User: The target is a DUF4440 domain-containing protein from Alphaproteobacteria, possibly just one domain of it, and the binder is a nanobody (VHH).

The target sequence is: MSFTDRALAEIDGLHRVLQRWFRAEGERDPALVLAHFDPGYTMITTAGTLLTLDVFRAALPGFWGSRPGLVMEIGRETVIHASPGSAVLTYTERQHLNGAVTDRFSTVLMLDRGEAGPAWRHLQETMIA

The starting nanobody is: QVQLVETGGGLVQAGGSLRLSCAASGNNISRFLFGWFRQAPGKQRELVAAINKNGDIDYADSVKGRFTISRDNTKGSVYLQMNSLKPEDTAVYYCAAFDFYDVRGFDQYWGRGTQVTVSS

What is the site like?

Expert: It spans helices, strands and loops, mixing hydrophobic, polar and charged side chains. Numbering is sequential along each chain, with no antibody scheme. All structures and outcomes here are computed, not measured in an experiment.

User: Would swapping the starting design for the N52->R variant improve our hit against the target?

Expert: No, the prediction is a large setback. In CDR2, N52 only grazes target P61 and G62. Arginine rests on P61 and hydrogen-bonds to the backbone of A58, but binder D56 loses P61, and binder D58 loses both A58 and its salt bridge to target R57. The long side chain seems to displace more useful neighbours.

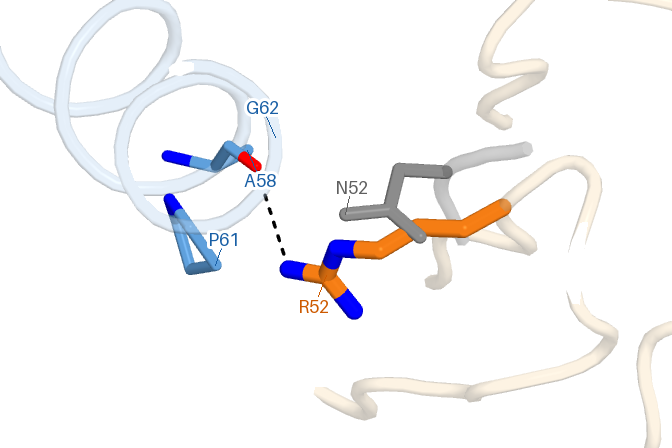
N52->R near target A58, P61 and G62, with the old side chain gray, the new one orange and target residues blue. In every panel, a dashed line is a polar contact in that particular model; the text counts only contacts that most of the models share.

User: Could A50->W cost the binder some of its grip?

Expert: Yes, the predicted grip loosens sharply. A50 in CDR2 barely reaches target A58, whereas tryptophan lies against P61 and G62 in a shifted pose. Binder L33 moves from A58 to G62, and framework F37 and L47 pick up A58, while L47 loses its packing on target D54 and binder D56 leaves P61. The ring is probably too large for the original fit.

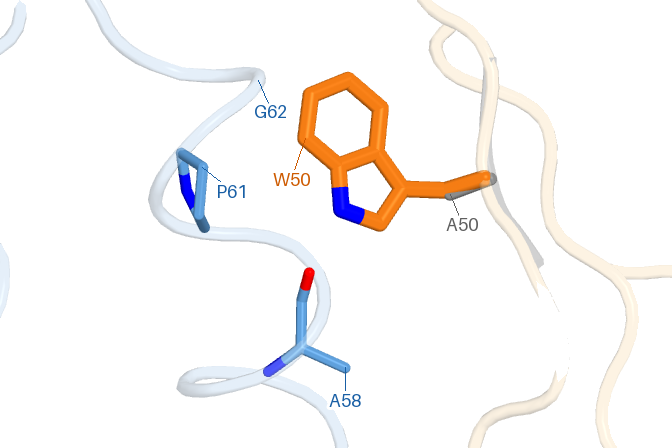
A50->W near target A58, P61 and G62, with the old binder laid onto the new pose.

User: If we introduce L33->F/Q108->T, should we expect the binder to improve?

Expert: No, expect a steep decline. L33 in CDR1 sits against target A58 and A59, and Q108 in CDR3 skims T49 and L50. The variant has no reliable modelled pose, so its contacts cannot tell us which mutation is responsible.

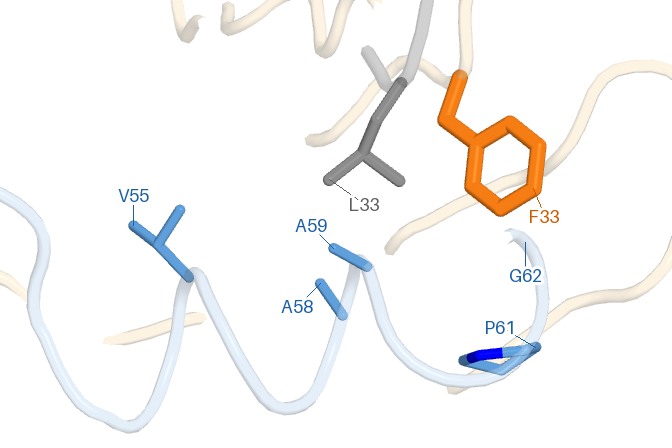
L33->F near target V55, A58, A59, P61 and G62.

User: Would L33->F alone be a step backward?

Expert: Yes, predicted binding worsens greatly, even without Q108->T. Phenylalanine still meets target A58 and A59, but the pose shifts and binder F100 loses target L51. Those alanines likely let the binder approach so closely that a rigid ring cannot replace leucine without moving it.

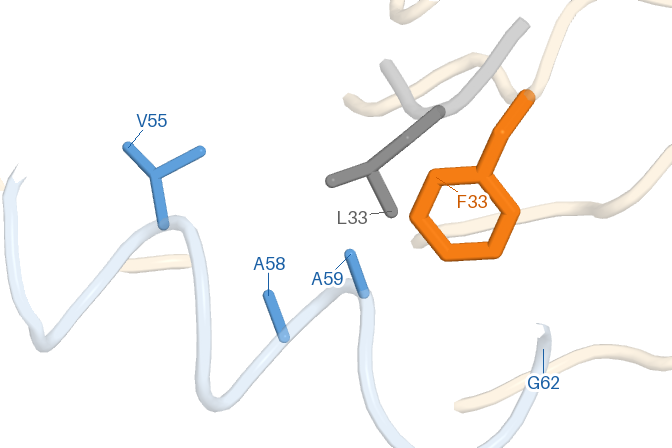
L33->F near target V55, A58, A59 and G62.

User: Would the F98->Y/F106->A variant improve our hit?

Expert: Yes, an improvement is predicted, and it becomes the running best. Both positions are in CDR3. F98 contacts target V55, and tyrosine adds L51. F106 lies across T45, T49 and L51, whereas A106 makes a backbone hydrogen bond to T49.

Elsewhere, binder K53 gains a hydrogen bond to the backbone of target G62, binder D102 a salt bridge with target R104, and binder V103 a contact with target F22. Removing a bulky ring may let the loop settle closer, though neither mutation can be credited separately.

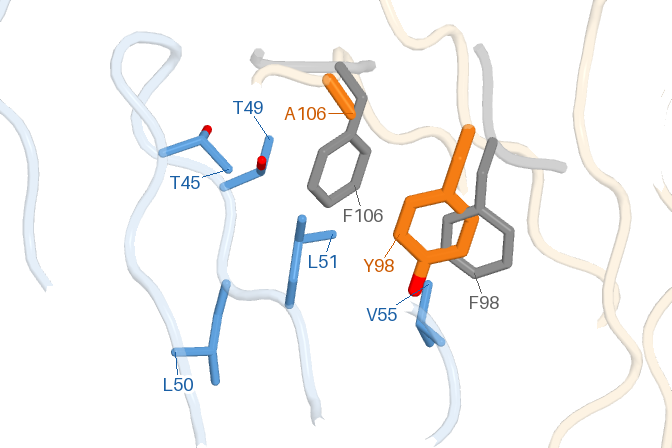
F98->Y/F106->A near target T45, T49, L50, L51 and V55.

User: On that new background, could N52->S/V103->F cost some grip?

Expert: Yes, the modelled grip loosens. V103 in CDR3 nestles among target F22, L70, M72 and Q95. Phenylalanine keeps F22 but trades the others for L18, F56 and F63. Position 52 goes from brushing A58, P61 and G62 to brushing only A58, and binder K53 loses its bond to G62. Either the repacking or the lighter CDR2 contact could be responsible.

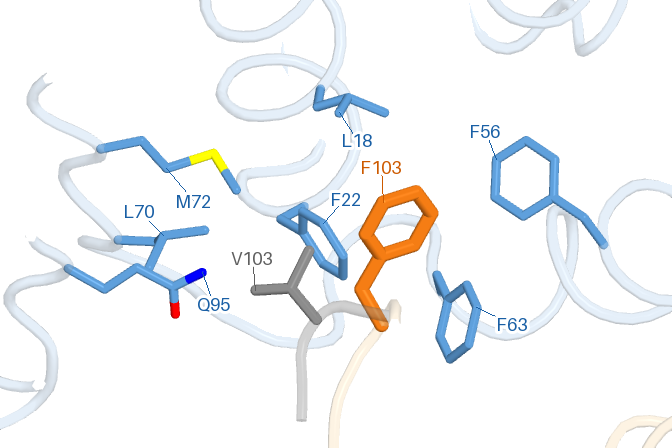
V103->F among target L18, F22, F56, F63, L70, M72 and Q95.

User: If we introduce L33->S, should we expect improvement?

Expert: No, expect a large decline. Leucine covers target A58 and A59, and with serine no dependable pose emerges. Since phenylalanine also fares badly, this spot appears to need both leucine's hydrophobicity and its moderate size.

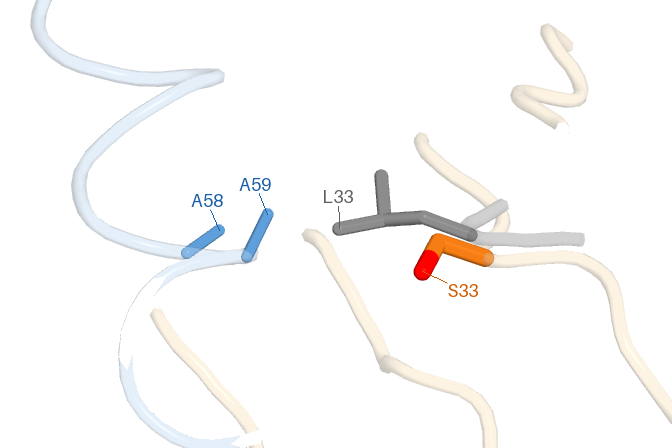
L33->S near target A58 and A59.

User: Would Y98->E/V103->A be a step backward?

Expert: Yes, binding is predicted to worsen. Glutamate keeps target V55 but loses L51, and alanine keeps F22 but loses L70, M72 and Q95. Binder D102 also gives up its backbone hydrogen bond to target R67, although binder R104 gains target L123. A charge beside hydrophobic residues and an underfilled pocket are both plausible causes.

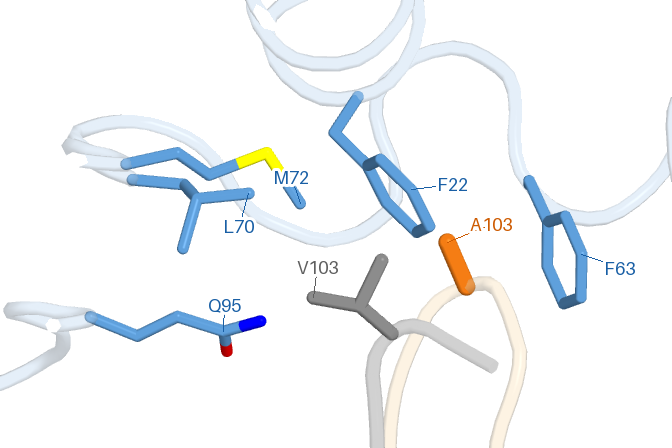
V103->A near target F22, F63, L70, M72 and Q95.

User: Would swapping the running best for K53->R improve our hit?

Expert: No, it is a lateral change in the predictions. The CDR2 lysine hydrogen-bonds to the backbone of target G62, while arginine finds no stable contact. That bond apparently contributes little.

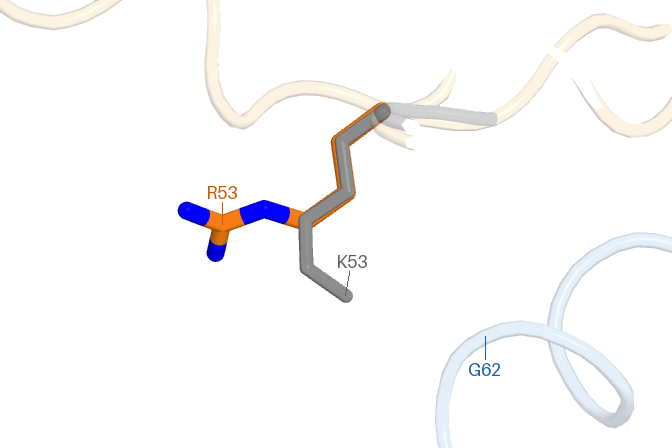
K53->R near target G62.

User: Could R104->Q in the binder cost some grip?

Expert: No, the computed grip stays about as before. This CDR3 arginine leans on target M43 and forms salt bridges with E93 and E125, but it also sits near the target's own R104. Glutamine touches and hydrogen-bonds to E125. Relief from like-charge repulsion may offset the lost salt bridges.

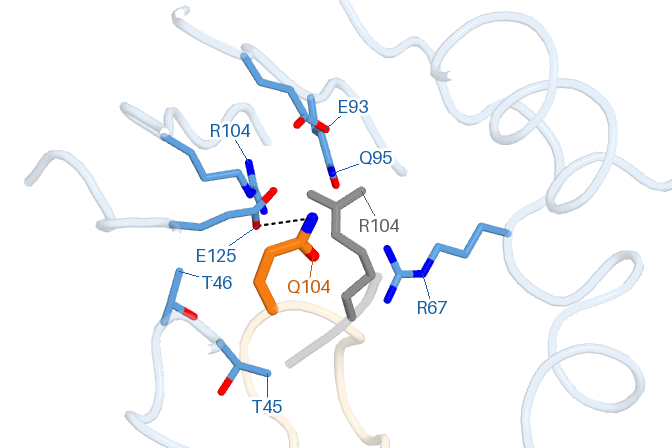
Binder R104->Q near target T45, T46, R67, E93, Q95, R104 and E125, with the old binder laid onto the new pose.

User: If we introduce Y98->R/D107->N, should we expect improvement?

Expert: No, expect a severe decline. Y98 rests on target L51 and V55, and D107 in CDR3 lightly touches A47 and T49. The variant yields no trustworthy pose. A charge on that hydrophobic patch is a reasonable suspect, as with glutamate earlier, but neither substitution at 98 appears on its own.

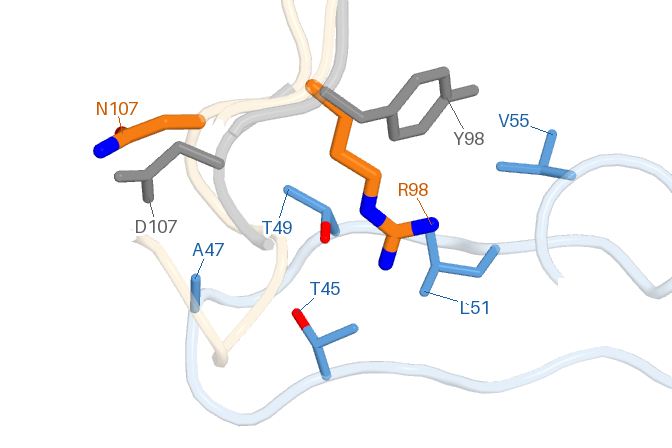
Y98->R/D107->N near target T45, A47, T49, L51 and V55, with the variant laid onto the earlier design's pose.

User: Would G105->A be a step backward?

Expert: Yes, predicted binding worsens. G105 in CDR3 grazes target T45. Alanine adds only a faint touch on T46, and binder D102 loses its backbone hydrogen bond to target R67. The methyl group may disturb the loop's shape while offering little in return.

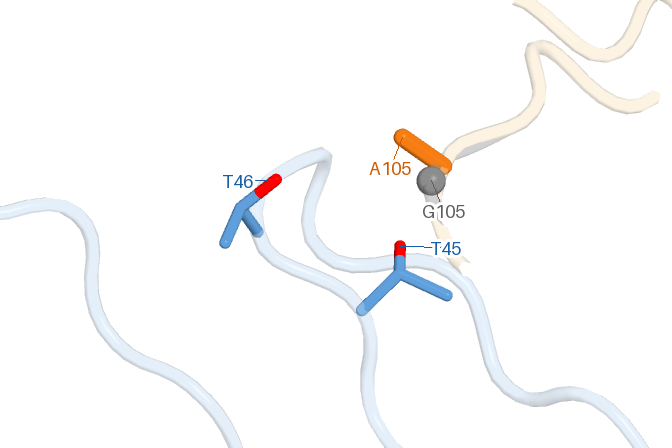
G105->A near target T45 and T46.

User: Would swapping the running best for binder R104->L improve our hit?

Expert: No, the predicted change is lateral. Leucine keeps target M43 and reaches F56 and F63, giving up the salt bridges to E93 and E125 along with the repulsion from target R104. With arginine, glutamine and leucine faring alike, this position seems able to use either the polar or the hydrophobic surface nearby.

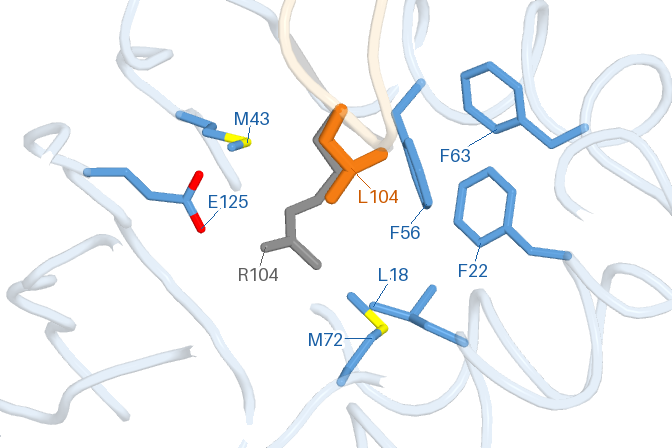
Binder R104->L among target L18, F22, M43, F56, F63, M72 and E125.

User: Could D107->T cost the binder some grip?

Expert: No, the predicted grip tightens, and this variant becomes the running best. Like aspartate, threonine only skims target A47 and T49, so its own contacts do not explain the gain. However, binder A106 adds a backbone hydrogen bond to target T45, and binder R104 no longer crowds target R104. The neutral, branched side chain may help by adjusting how the loop lies.

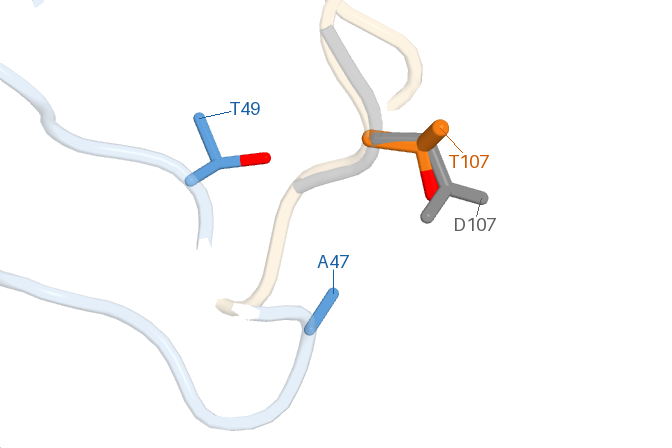
D107->T near target A47 and T49.

User: If we add G105->D to that, should we expect improvement?

Expert: No, expect no meaningful change. Where glycine barely meets target T45, aspartate makes backbone hydrogen bonds with T45 and T46 and salt bridges with target R67 and R104, though it sits near the like-charged E125.

The pose shifts, with binder Y98 gaining T49, F100 gaining L51, and Y101 trading A47 for a hydrogen bond to the backbone of G62. Binder D102 loses its bonds to target R67 and R104. Aspartate seems to take over D102's partners, a compensation that alanine cannot offer.

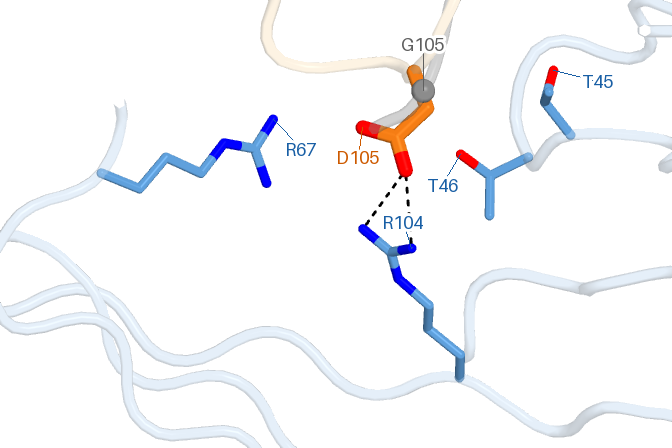
G105->D near target T45, T46, R67 and R104.

User: Which design is best overall?

Expert: The one carrying F98->Y/F106->A/D107->T. It is predicted to bind far better than the starting design, with a confidently modelled interface.

Its sequence is: QVQLVETGGGLVQAGGSLRLSCAASGNNISRFLFGWFRQAPGKQRELVAAINKNGDIDYADSVKGRFTISRDNTKGSVYLQMNSLKPEDTAVYYCAAYDFYDVRGATQYWGRGTQVTVSS

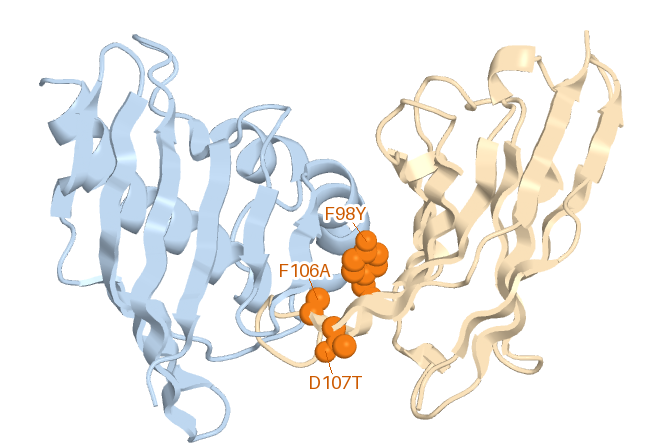
The whole final complex, with the target pale blue, the binder pale orange and the side chains that differ from the start as orange spheres.

User: What does this target want from a binder?

Expert: The predictions favor a close fit along the target helix from D54 to F63. Binder L33 covers A58 and A59, with leucine preferred over both phenylalanine and serine. Framework F37 and L47 meet V55, binder D56 rests on P61, and the acidic binder D58 pairs with R57.

In CDR3, they favor aromatic Y98 on target L51 and V55, and F100 on A59 and F63. The compact, hydrophobic V103 fits against F22, L70 and Q95, while the acidic D102 engages target R67 and R104. A small A106, its backbone bonded to T45 and T49, works well alongside Y98 and a neutral T107.

Binder positions 53 and 104 tolerate the substitutions tried, and 105 accepts glycine or aspartate better than alanine. The predictions argue against bulky side chains at 50 and 52 and, less certainly because those mutations come paired, against a charge at 98 or resizing 103. Throughout, a new contact is worth little if it displaces those the binder already makes.